# Editing a minibinder against isopentenyl-diphosphate Delta-isomerase

The target is a eukaryotic isopentenyl-diphosphate Delta-isomerase: MSEKRKDPEVTDDVNDTPKDTQPAEKAQKTDVSTEQPKQTVEDSLENSEEEMKTSWDGTGTQEELMYKDECILVDENDVVVGHENKYASHRFVPETPTGKLHRAFSVFLFNEEGKLLLQQRASDKITFPDVWTNTCCSHPLYGYSPTEIDTPEDLANLTLFGVKRAAVRKLDQELGIKKDDIPIENFKYLTRLHYCAKDEVTYGPDAEWGEHEVDYILFIKAKVSMTPNPEEVRDTKYVTAEELKEMMHVDSGLKWSPWFRIIAEKFLYEWWESLETALTTDKFVDNTTIHHVL

The starting minibinder is: DDDDEDLEEMLAELAEEFEKIEEKYGDDADDLILDLLEAFVDRLSGNTARARRIRRLAWRLFFAVLARFERLERERRARQ

None of these binders has been made or tested; structures and binding effects alike are predictions.

1. If F63K+L66I is made, the binder is predicted to bind far worse. Its F63, on helix 3, normally sits against target E63, M66, Y67, Y87 and I126, with its L66 also on Y87. The variant cannot be placed reliably. A lysine in this largely nonpolar patch is the likelier culprit, though the edits are not separated.

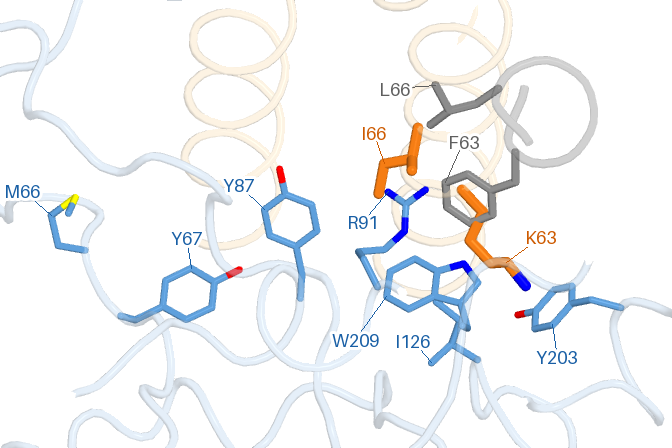
F63K+L66I near target M66, Y67, Y87 and I126, with old side chains gray, new ones orange and target residues blue. These views use one predicted model apiece and draw its polar contacts as dashes; some don't hold up in repeat predictions, and the text doesn't count them.

2. Trying R56K+W59N, we see modelled binding drop sharply. Binder R56 forms salt bridges with target E63 and D124, while binder W59 lies across target E63, E64, Y67 and K68. No convincing pose remains, perhaps because lysine lacks arginine's forked head and asparagine covers much less surface than tryptophan.

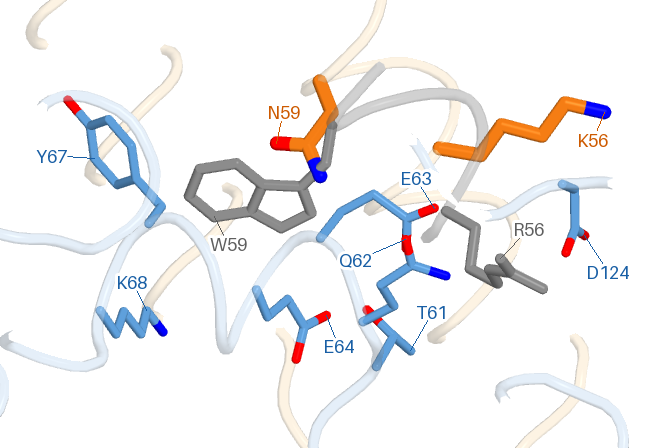
R56K+W59N laid onto the earlier pose, beside target E63, E64, Y67, K68 and D124.

3. With N47L+R55Y+F62Y, predicted binding weakens greatly. On the binder, loop residue N47 only grazes target T59, R55 bonds to the T59 backbone and pairs with target E64, and F62 rests on target Y67. The variant's placement is too uncertain to show which replacement does the damage.

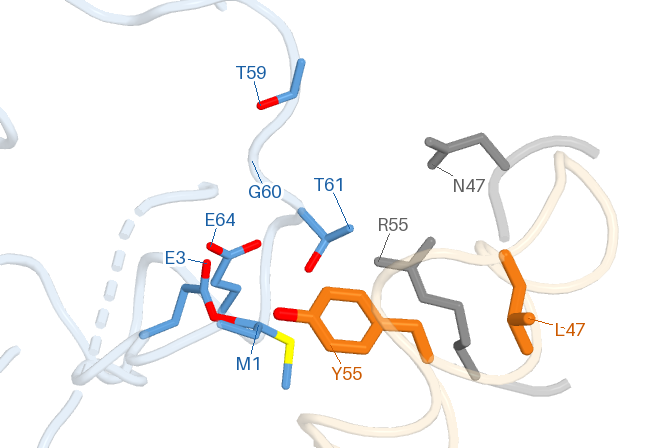
R55Y and N47L near target T59, G60, T61 and E64.

4. If D2E+L36S is made, the binder is expected to bind better. Neither position, on helices 1 and 2 respectively, touches the target consistently before or after, so the contacts do not explain the gain. This becomes the best design so far, and both edits carry forward.

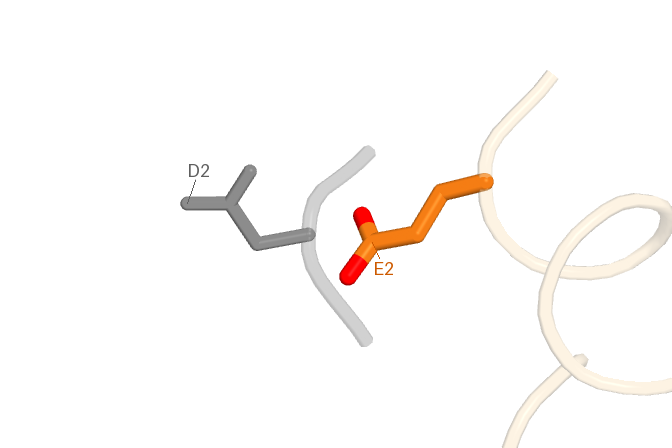
D2E, with the old binder laid onto the new pose and no target residue close enough to draw.

5. Trying N47Y+R60L+A67W gives a steep fall in computed binding. Binder N47 lies against target T59, and binder R60 pairs with target E63, touches I126 and bonds to the D124 backbone. Binder A67 just brushes target Y87 and R91. Leucine cannot make those polar bonds and tryptophan may be too bulky, but without a trustworthy pose either cause is conjecture.

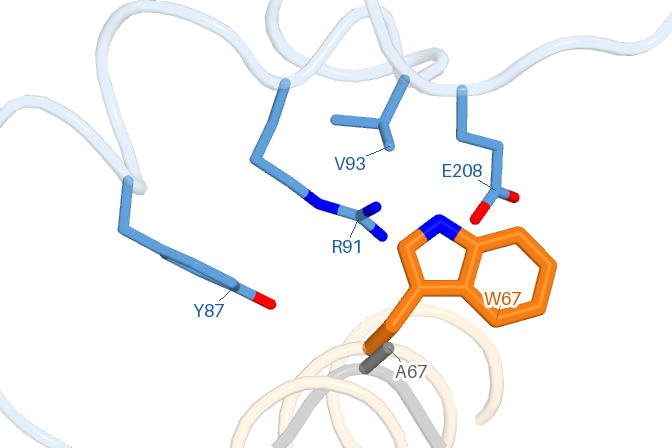
A67W laid onto the earlier pose, among target Y87, R91, V93 and E208.

6. With R56M+R60E, binding is predicted to weaken severely. Both binder arginines engage target E63 and D124, and the variant finds no dependable way to dock. Removing one positive charge and reversing the other probably turns attraction to this acidic patch into repulsion.

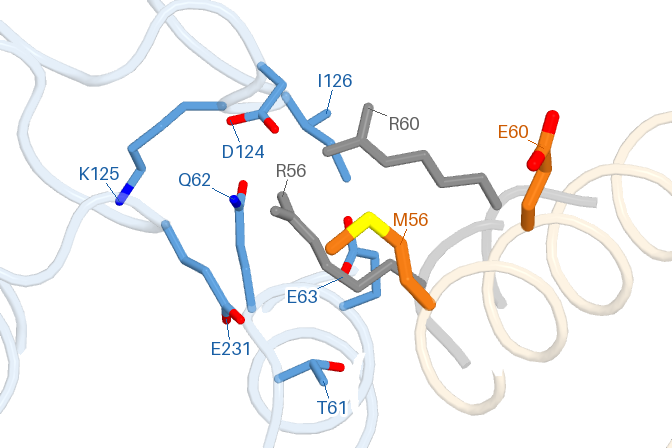
R56M+R60E laid onto the earlier pose, facing target E63, D124 and E231.

7. If D30E+D42E is made, the binder is expected to bind about equally well. Binder position 30 has no lasting contact either way. E42 gives up the salt bridge D42 makes to target K68, while binder W59 gains a hydrogen bond to target E64. That bridge seems dispensable or compensated. Neither edit is kept.

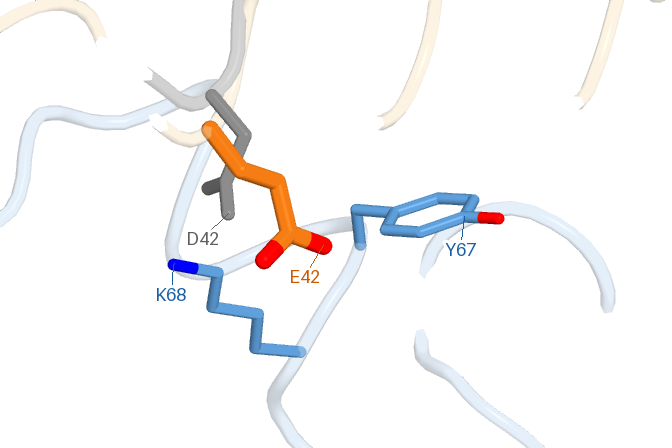
D42E beside target Y67 and K68.

8. Trying I54T+R55K+V65A leaves modelled binding about level. Binder positions 54 and 65 stay off the interface, and K55 loses the arginine's contacts with target T59, T61 and E64. As the pose shifts, binder L34 replaces E38 against target Y67, binder R52 meets target T61, and binder D42 releases target K68. Gains and losses may cancel, and the best design so far stands.

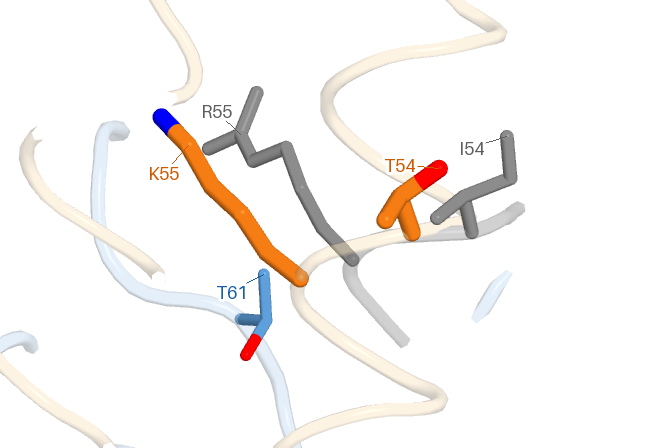
R55K and I54T near target T61, with the old binder laid onto the new pose.

9. With D30E+L37V+R55K, predicted binding improves. Binder positions 30 and 37 make no stable contact, and K55 merely skims target T61. The pose moves, again putting binder L34 on target Y67 in place of E38. This time E38 takes over from binder D42 in pairing with target K68, and binder N47 bonds to the target G58 backbone. The gain may come from this reseating, although no single edit can be credited. All three carry forward.

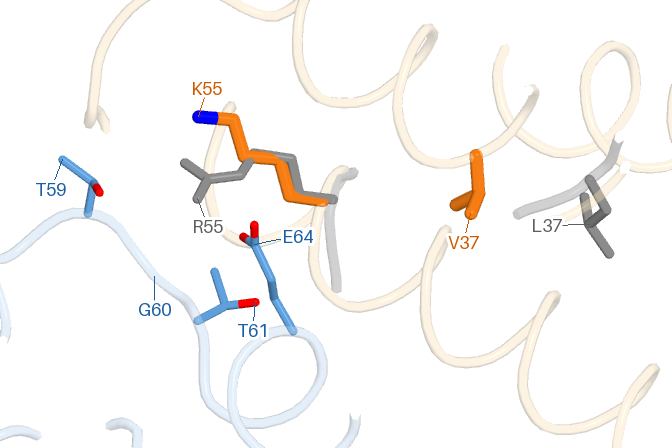
R55K and L37V, with target T59, G60, T61 and E64.

10. If E30Q+F63M is made, the binder is predicted to bind worse. Binder position 30 remains unengaged, while M63 keeps target E63, Y87 and I126 but loses M66 and Y67. In the shifted pose, binder E70 gains a hydrogen bond to target Y87, but binder N47 and R52 let go of target G58 and T61. Flexible methionine may fit the nonpolar patch less snugly. The variant is set aside.

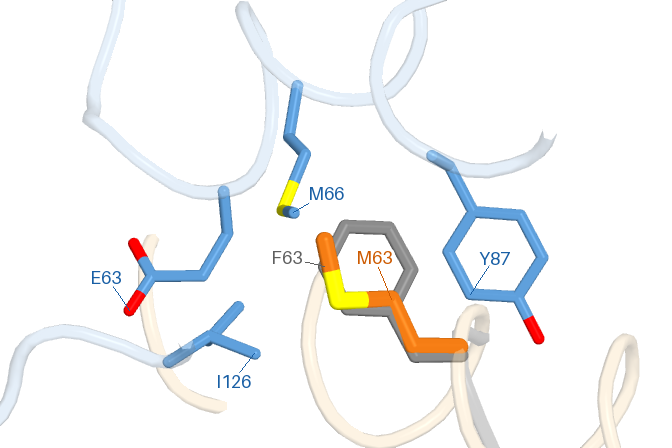
F63M among target E63, M66, Y87 and I126, with the old binder laid onto the new pose.

11. Trying F63L+V65A+A67G, we find computed binding roughly unchanged. Binder L63 loses target Y67 and I126 but holds E63, Y87 and, unlike methionine, M66, suggesting that an aromatic ring is optional. Binder A65 stays clear, G67 and E70 hydrogen-bond to target Y87, and binder E30 bonds to target Y67. Against that, binder N47 leaves target G58 and binder W59 leaves Y67. These edits are not adopted.

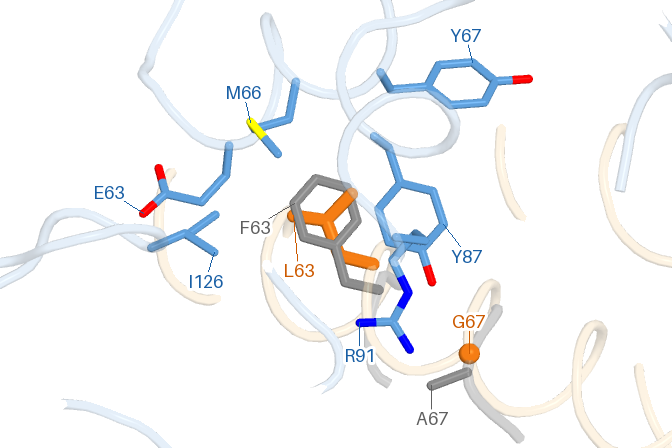
F63L and A67G near target M66, Y67, Y87, R91 and I126.

12. With E30L+E70K, expected binding weakens drastically. Binder E30 has no regular partner in the best design so far, whereas E70 forms a salt bridge with target R91. No credible pose emerges. Lysine facing arginine is the natural suspect, though E30L may contribute.

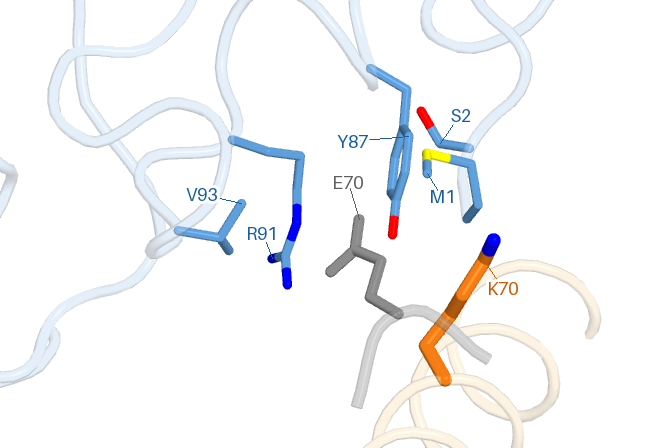
E70K laid onto the earlier pose, near target Y87, R91 and V93.

13. If R60L+L66I+R74H is made, the modelled binder binds worse. Its L60 still touches target E63 but loses the salt bridge and the bond to the D124 backbone. Binder H74 keeps target P94 but loses E95, while binder I66 retains target Y67 and Y87. The missing charge pairs plausibly explain the decline, and the edits are dropped.

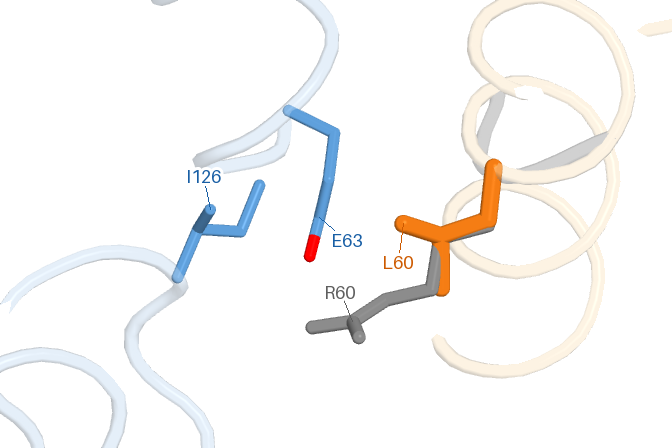
R60L beside target E63 and I126, with the old binder laid onto the new pose.

14. Trying S45P+T48D+F63L raises predicted binding. Binder L63 again sits on target E63, M66 and Y87. The pose adjusts so that binder E30 lies against and bonds to target Y67, and the binder's A67 backbone bonds to Y87; its N47 and W59 again release target G58 and Y67. Since F63L brings no net gain with its partners in variant 11, the loop edits may help, perhaps by shaping the turn before helix 3, though neither holds a target contact. All three are kept.

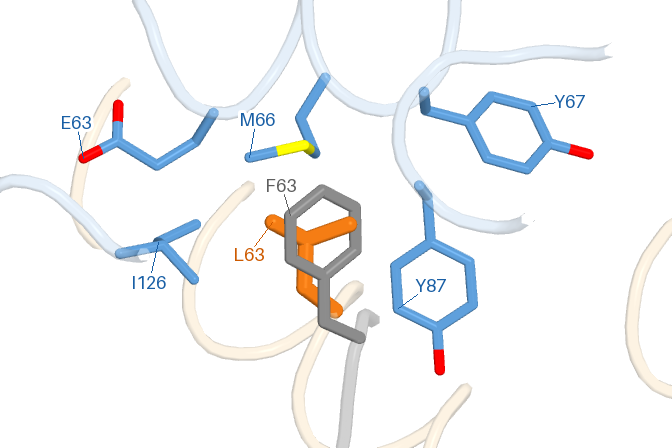
F63L among target E63, M66, Y67, Y87 and I126.

The best design overall is variant 14, carrying D2E+D30E+L36S+L37V+S45P+T48D+R55K+F63L. It has a confidently modelled interface and is predicted to bind far better than the start.

Its sequence is: DEDDEDLEEMLAELAEEFEKIEEKYGDDAEDLILDSVEAFVDRLPGNDARARRIKRLAWRLFLAVLARFERLERERRARQ

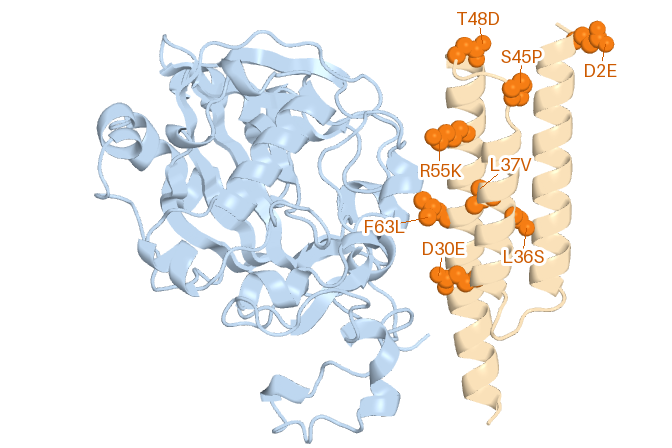
The final complex, with the target pale blue, the binder pale orange and side chains that differ from the start as orange spheres.

The predictions favor a binder whose helix 3 matches the target's charges on either side of a nonpolar center. At one end, binder R52, R56 and R60 meet the acidic patch of target E231, E63 and D124. Binder position 55 takes arginine or lysine, and pairs with target E64 in the final model. At the other end, binder E70 and R74 pair with target R91 and E95. Between them, binder W59, F62, L66 and a leucine or phenylalanine at 63 cover the surface around target M66, Y67 and Y87, with a small residue at binder position 67. Helix 2 adds E30 and L34 against target Y67, and E38 against target K68.

Judging from the combined edits, it is best to avoid removing or reversing the paired charges on helix 3, putting charged or small polar residues in its nonpolar center, or adding bulk at binder position 67. Edits away from the interface deserve attention too, since every predicted improvement includes some.